Client: The target is protein CTLA-2-beta-like, with this sequence: MASASPSPDPSLDAEWQEWKRKYEKTYSQDEEGHRRMVWEENKKKIEEHNAEYEQGMASFCMGLNEFSDLPE

The starting minibinder is: GSSSGAEAIEVELEVRSRESYRRIRRRARRLIRELRRRLGGSFLAIEYVNPRGRIVDYEVNDASRRDDEETERLLRDFIEELRELERRLRQ

Predicted structure:
Amino acid sequence: MASASPSPDPSLDAEWQEWKRKYEKTYSQDEEGHRRMVWEENKKKIEEHNAEYEQGMASFCMGLNEFSDLPE
Amino acid sequence: GSSSGAEAIEVELEVRSRESYRRIRRRARRLIRELRRRLGGSFLAIEYVNPRGRIVDYEVNDASRRDDEETERLLRDFIEELRELERRLRQ
Repeated sequence: MASASPSPDPSLDAEWQEWKRKYEKTYSQDEEGHRRMVWEENKKKIEEHNAEYEQGMASFCMGLNEFSDLPE
Repeated sequence: GSSSGAEAIEVELEVRSRESYRRIRRRARRLIRELRRRLGGSFLAIEYVNPRGRIVDYEVNDASRRDDEETERLLRDFIEELRELERRLRQ
């Protein structure tokens, strides 16, 4: 599969909608795509870190919060 | 708080600058390593991702030692040390 990295991963759609509902997120049509991709990037970083935690390489887990859709 | 046992303790601190955020985060991560060394694998800590650098947000728990007076003191000291550092940096 040769998909582009910036495309949204459809397997994350349900989690994205639930995260938006939890934190009452509302976006314009022009903004949502960018926020979704930032959120996916942060989720990937969290998953990579938490894999290290499971291997004993880190002393804490990471998680998403209400700011996880914001660019740096 | 509540003594219902398995509940995590959360600290959330709003900071004034990215420098203050980094200093509190550095302190928190050092304290978490010390807590894990002393409490073992039953100690759990979660750092919530904050890309703007304005909120320090941690959750700590040790369900296996919830009735242990030393454990409760260590978790409370973690919270208070971060709050005290934030107070100093706010001035």

Consultant: All structures here are models, so every effect on binding is a prediction, not a measurement.

Client: The first mutant combines Tyr48Ala and Pro51Phe. Binder Tyr48 lies against target Gly63, Leu64 and Asn65, and Pro51 against Phe67 and Leu70. Is the pair expected to enhance or reduce affinity?

Consultant: It is expected to reduce it sharply, and no reliable bound arrangement emerges. Losing the tyrosine ring may remove support, or phenylalanine may disturb a loop shaped by proline. Their effects cannot be separated.

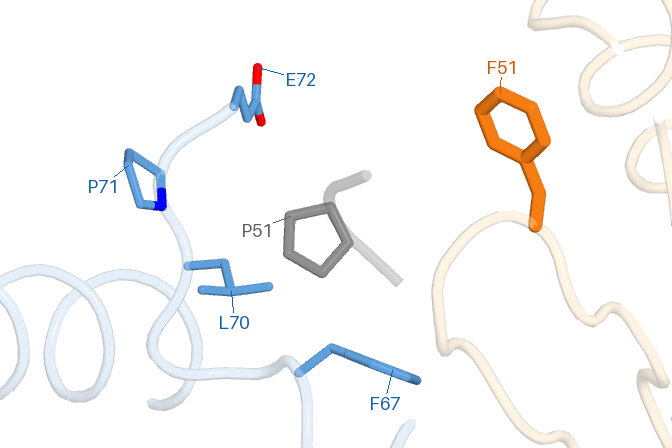
Pro51Phe, overlaid on the earlier design's pose near target Phe67, Leu70, Pro71 and Glu72, with the old side chain gray, the new one orange and target residues blue. Only one of the repeated predictions is pictured each time, with dashes for its possible hydrogen bonds; only those that persist from model to model count as bonds in the text.

Client: Binder Leu44, in the second strand, grazes target Tyr53. Val49, in the following loop, touches target Ile46 and makes backbone hydrogen bonds to Gly63 and Asn65. Does Leu44Val with Val49Pro improve predicted binding?

Consultant: Yes, and this becomes the parent sequence. Val44 still grazes Tyr53. Pro49 keeps the Asn65 bond but loses the other contacts, while binder Glu47 gains target Met62. Proline may stiffen the loop favorably, though either replacement could be responsible.

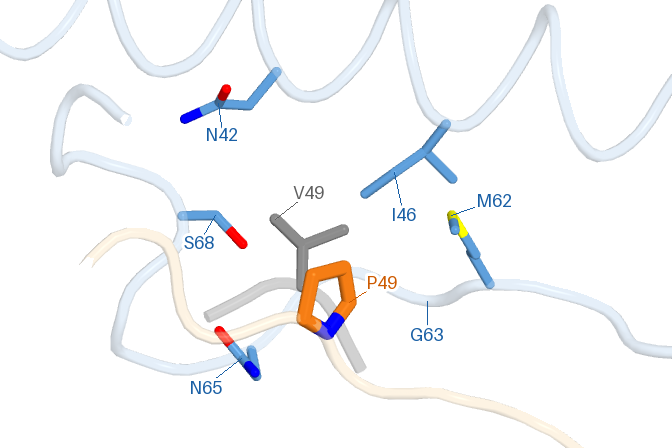
Val49Pro near target Asn42, Ile46, Met62, Gly63 and Asn65.

Client: In the binder's second strand, Ala45 bonds backbone to backbone with target Cys61, and Ile46 touches Cys61 and Met62. Would Ala45Ile with Ile46Phe be predicted to mature affinity?

Consultant: No, predicted affinity erodes. Both positions keep their contacts, and binder Val44 reaches Cys61. However, binder Glu47 loses Met62 and its bond to Gly63, and Pro51 loses target Phe67. The added bulk may shift the strand.

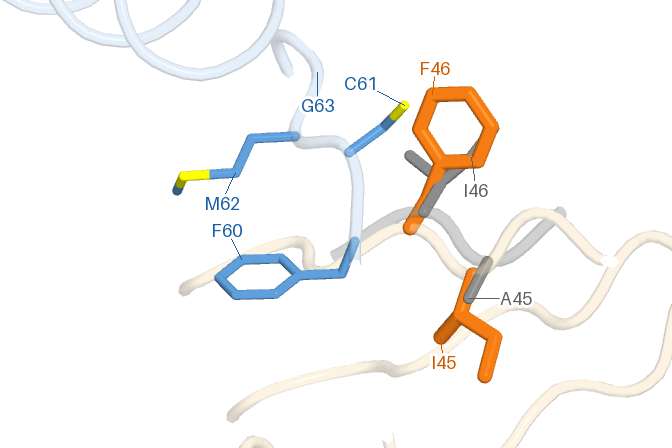
Ala45Ile and Ile46Phe beside target Phe60, Cys61, Met62 and Gly63.

Client: Ile24, in the binder's first helix, has no consistent target contact. Is Ile24Leu predicted to bind worse than the parent sequence?

Consultant: Yes, worse. Leucine makes no steady contact either, yet binder Pro51 loses target Phe67 and Leu70, and binder Ile55 loses Phe67. Perhaps the different branching alters internal packing that positions the loop.

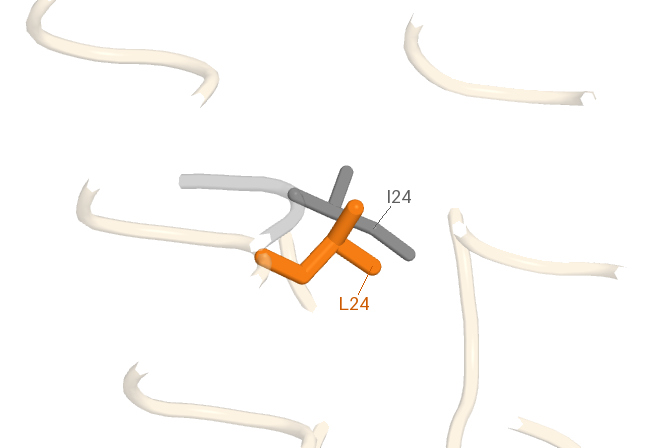
Ile24Leu, with no target residue close enough to be drawn.

Client: Binder Arg52, in the loop, rests against target Leu70 and hydrogen bonds to the backbone of Pro71. How does Arg52Ile fare in the predictions?

Consultant: About equally, so the parent sequence stays. Isoleucine keeps the Leu70 contact without the hydrogen bond, suggesting that a nonpolar surface suffices here.

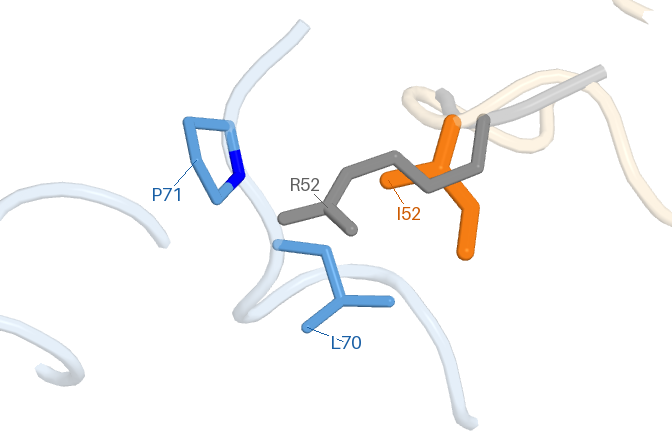
Arg52Ile beside target Leu70 and Pro71.

Client: Binder Glu47 touches target Phe60 and Met62, and its backbone pairs with Cys61 and Gly63. Is Glu47Leu expected to raise or lower affinity?

Consultant: It is expected to lower it greatly, leaving no dependable model of the complex. Leucine might seem suited to those nonpolar neighbors and can make the same backbone bonds, so glutamate's charge or unbranched stem probably matters.

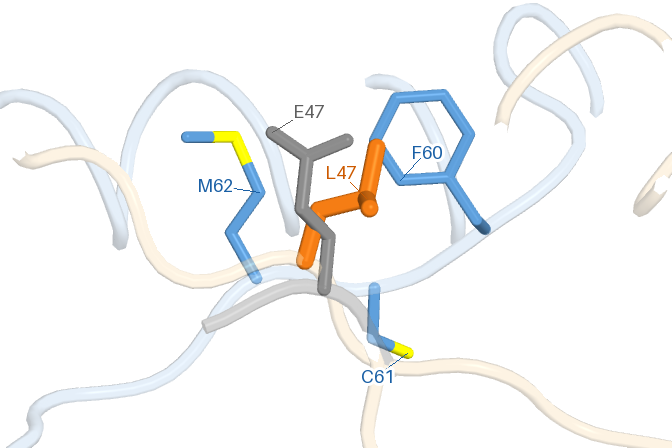
Glu47Leu near target Phe60, Cys61 and Met62.

Client: Binder Ile32, in the first helix, touches target Ser59, and Ala45 has its backbone bond to Cys61. Does Ile32Leu with Ala45Leu improve modeled binding?

Consultant: No, it is a large regression, with no credible placement on the target. Both mutants that enlarge Ala45 do worse, hinting at limited room, but each carries a second replacement.

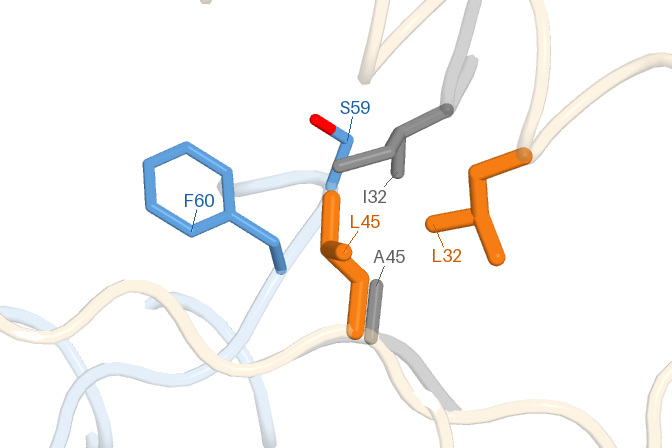
Ile32Leu and Ala45Leu near target Ser59 and Phe60.

Client: Arg29, also in the binder's first helix, lies against target Phe60. Would Arg29Lys be expected to mature affinity?

Consultant: No, predicted affinity erodes severely. Lysine keeps the positive charge and still touches Phe60, so the contacts don't explain it. Arginine's flat guanidinium group may suit the aromatic ring better.

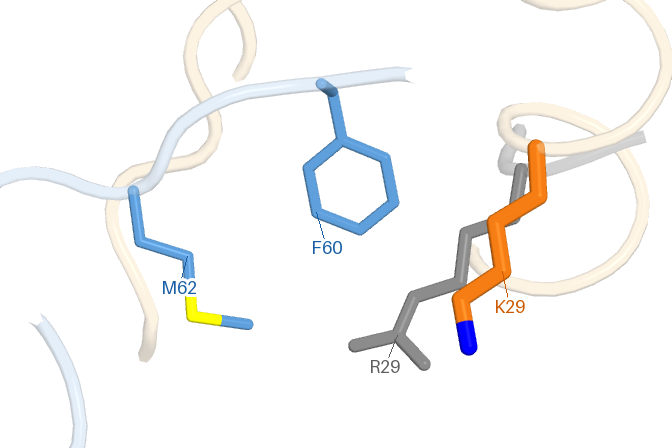
Arg29Lys near target Phe60 and Met62.

Client: Back to binder Glu47, which meets target Phe60 through Gly63. Is Glu47Ile predicted to bind worse than the parent sequence?

Consultant: Yes, far worse, and its position on the target is uncertain. Isoleucine generally favors strands, yet does as poorly as leucine. That strengthens the inference that a branched hydrocarbon cannot stand in for this glutamate.

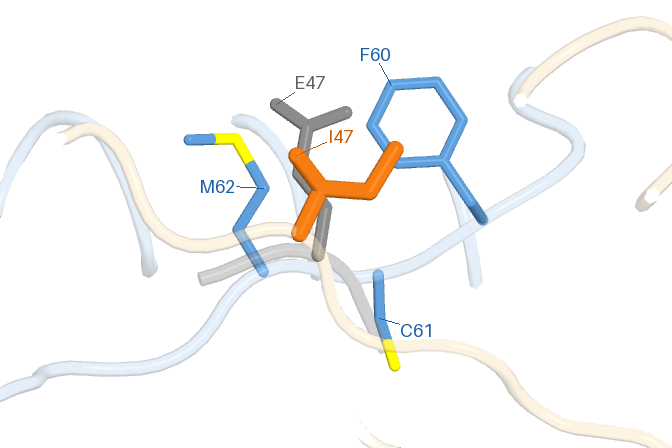
Glu47Ile near target Phe60, Cys61 and Met62.

Client: Binder Arg29 contacts target Phe60, while Pro51 now meets Phe67, Leu70 and Glu72. How is Arg29Met with Pro51Leu predicted to fare?

Consultant: Far worse, without a trustworthy bound structure. Methionine lacks the guanidinium group, and leucine lacks proline's backbone constraint. Since even lysine is poorly tolerated at 29, this says little about Pro51 alone.

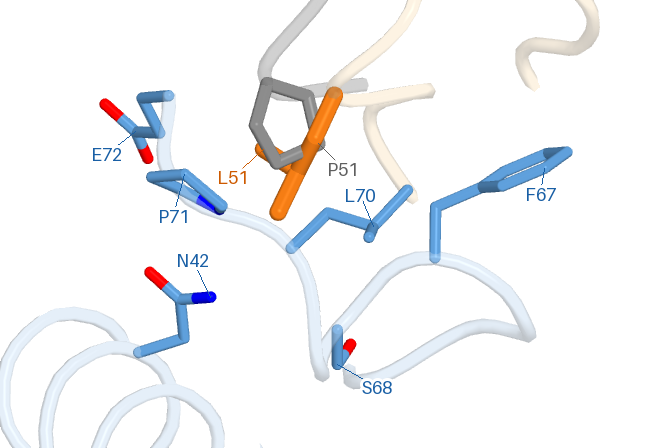
Pro51Leu near target Phe67, Leu70, Pro71 and Glu72.

Client: The next mutant pairs Arg29Leu with Arg36Glu. Along the binder helix, Arg29 meets target Phe60, and Arg36 touches Ser59 and Tyr53, hydrogen bonding to the latter. Should affinity be expected to rise or fall?

Consultant: It is expected to fall steeply, and the model settles on no convincing complex. Reversing the charge at 36 could disrupt the Tyr53 interaction, but losing Arg29 might account for the result by itself.

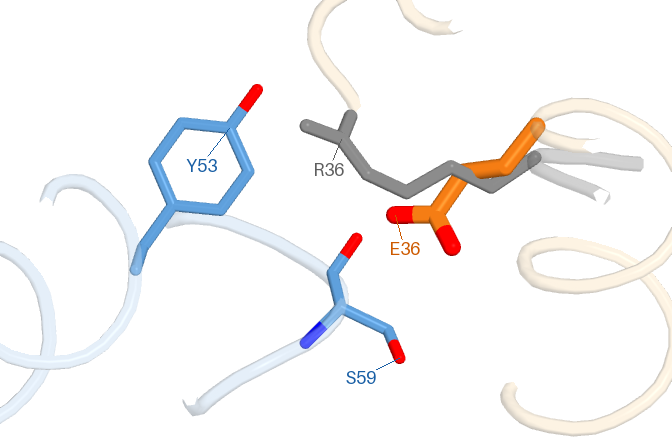
Arg36Glu near target Tyr53 and Ser59.

Client: Ile55, in the binder's third strand, touches target Phe67. Does Ile55Val improve predicted binding?

Consultant: No, it is neither better nor worse, and the parent sequence stands. The shorter valine no longer touches Phe67 consistently, so that contact appears dispensable.

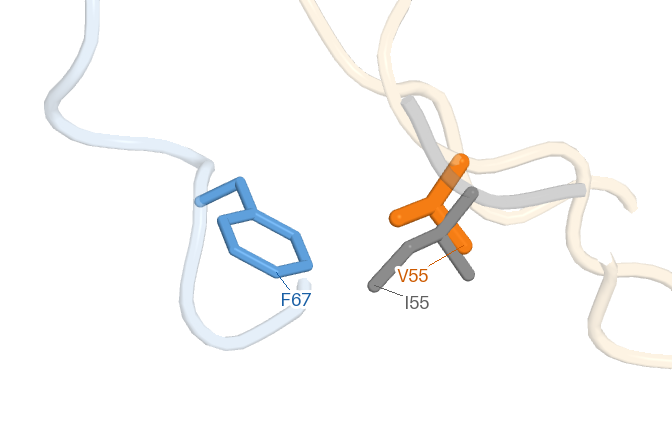
Ile55Val beside target Phe67.

Client: Binder Asn50, in the loop, also touches target Phe67. Would Asn50Trp count as affinity-maturing in the predictions?

Consultant: No, predicted affinity drops heavily, and no reliable binding geometry remains. Although tryptophan could in principle stack with phenylalanine, this turn between two prolines may need a small polar residue.

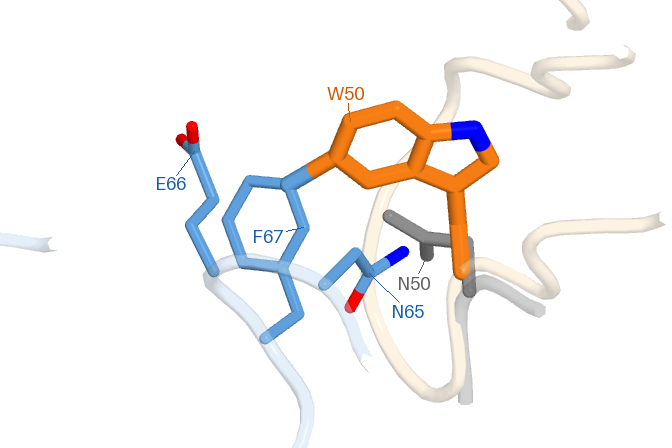
Asn50Trp near target Asn65, Glu66 and Phe67.

Client: Binder Arg36 contacts target Tyr53 and Ser59, and Asn50 contacts Phe67. Is Arg36Val with Asn50Met expected to bind worse than the parent sequence?

Consultant: Yes, much worse, with no well-defined complex. Valine cannot form arginine's side-chain hydrogen bond, and methionine puts another larger, nonpolar residue in the turn. Either could be the cause.

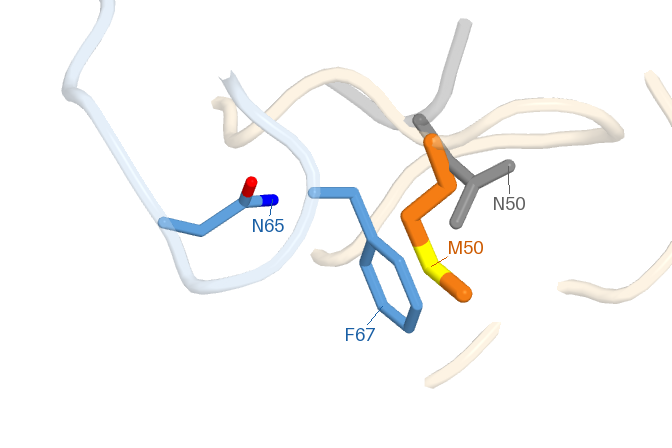
Asn50Met near target Asn65 and Phe67.

Client: Binder Val44 only brushes target Tyr53. How does Val44Arg compare with the parent sequence in the predictions?

Consultant: It fares about equally and is not carried forward. Arginine adds a hydrogen bond to Tyr53, but the gain may be offset by the cost of immobilizing a long side chain and displacing water.

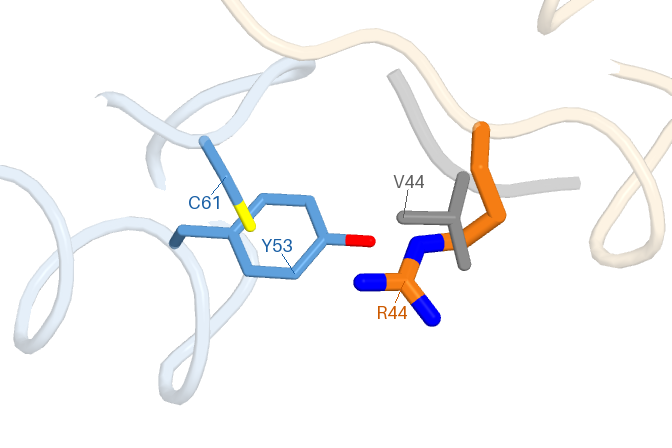
Val44Arg near target Tyr53 and Cys61.

Client: Returning to binder Asn50, against target Phe67, is Asn50Asp expected to enhance or reduce affinity?

Consultant: It is expected to enhance it, and this becomes the parent sequence. Aspartate keeps the Phe67 contact, and binder Arg52 now reaches that ring too. Nearly the same size as asparagine, aspartate may use its charge to steady the turn or orient the arginine.

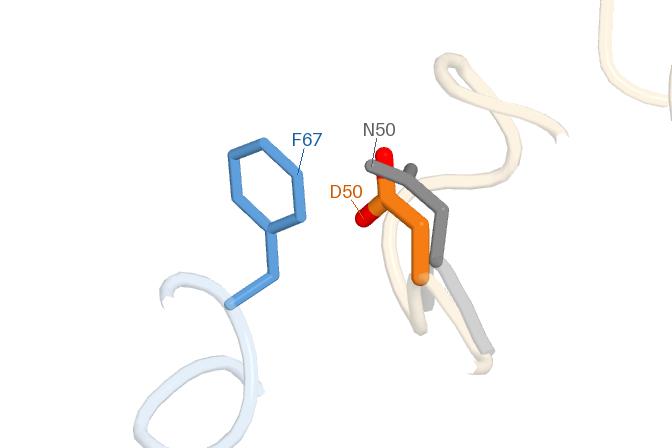
Asn50Asp beside target Phe67.

Client: Which design is best overall?

Consultant: The one carrying Leu44Val, Val49Pro and Asn50Asp. It is predicted to bind far better than the starting design, with a confidently modeled interface. Its sequence is: GSSSGAEAIEVELEVRSRESYRRIRRRARRLIRELRRRLGGSFVAIEYPDPRGRIVDYEVNDASRRDDEETERLLRDFIEELRELERRLRQ

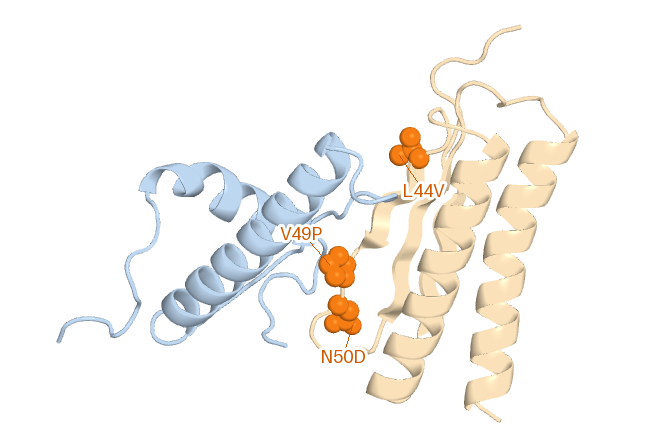
The whole final complex, with the target pale blue, the binder pale orange and side chains that differ from the start as orange spheres.

Client: What does this target want from a binder?

Consultant: The predictions favor a strand running along target Cys61 to Asn65, with backbone bonds from binder Ala45 to Cys61, Glu47 to Cys61 and Gly63, and Tyr48 and Pro49 to Asn65. Beside target Phe60, they favor arginine at binder position 29 and glutamate at 47, where even single replacements are very costly.

They also favor a compact loop against target Phe67 and Leu70, with a small polar residue at binder position 50, preferably aspartate, between Pro49 and Pro51. Binder Ile32 and Arg36, facing target Ser59, seem worth keeping, as do Ala45, Ile46, Tyr48 and Pro51, although all were changed only in pairs. Positions 44, 52 and 55 tolerate the alternatives tried.

The models argue against branched hydrophobic residues at 47, bulk at 50 and probably extra bulk at 45 and 46. They also favor keeping binder Ile24, which appears to support the interface without touching the target.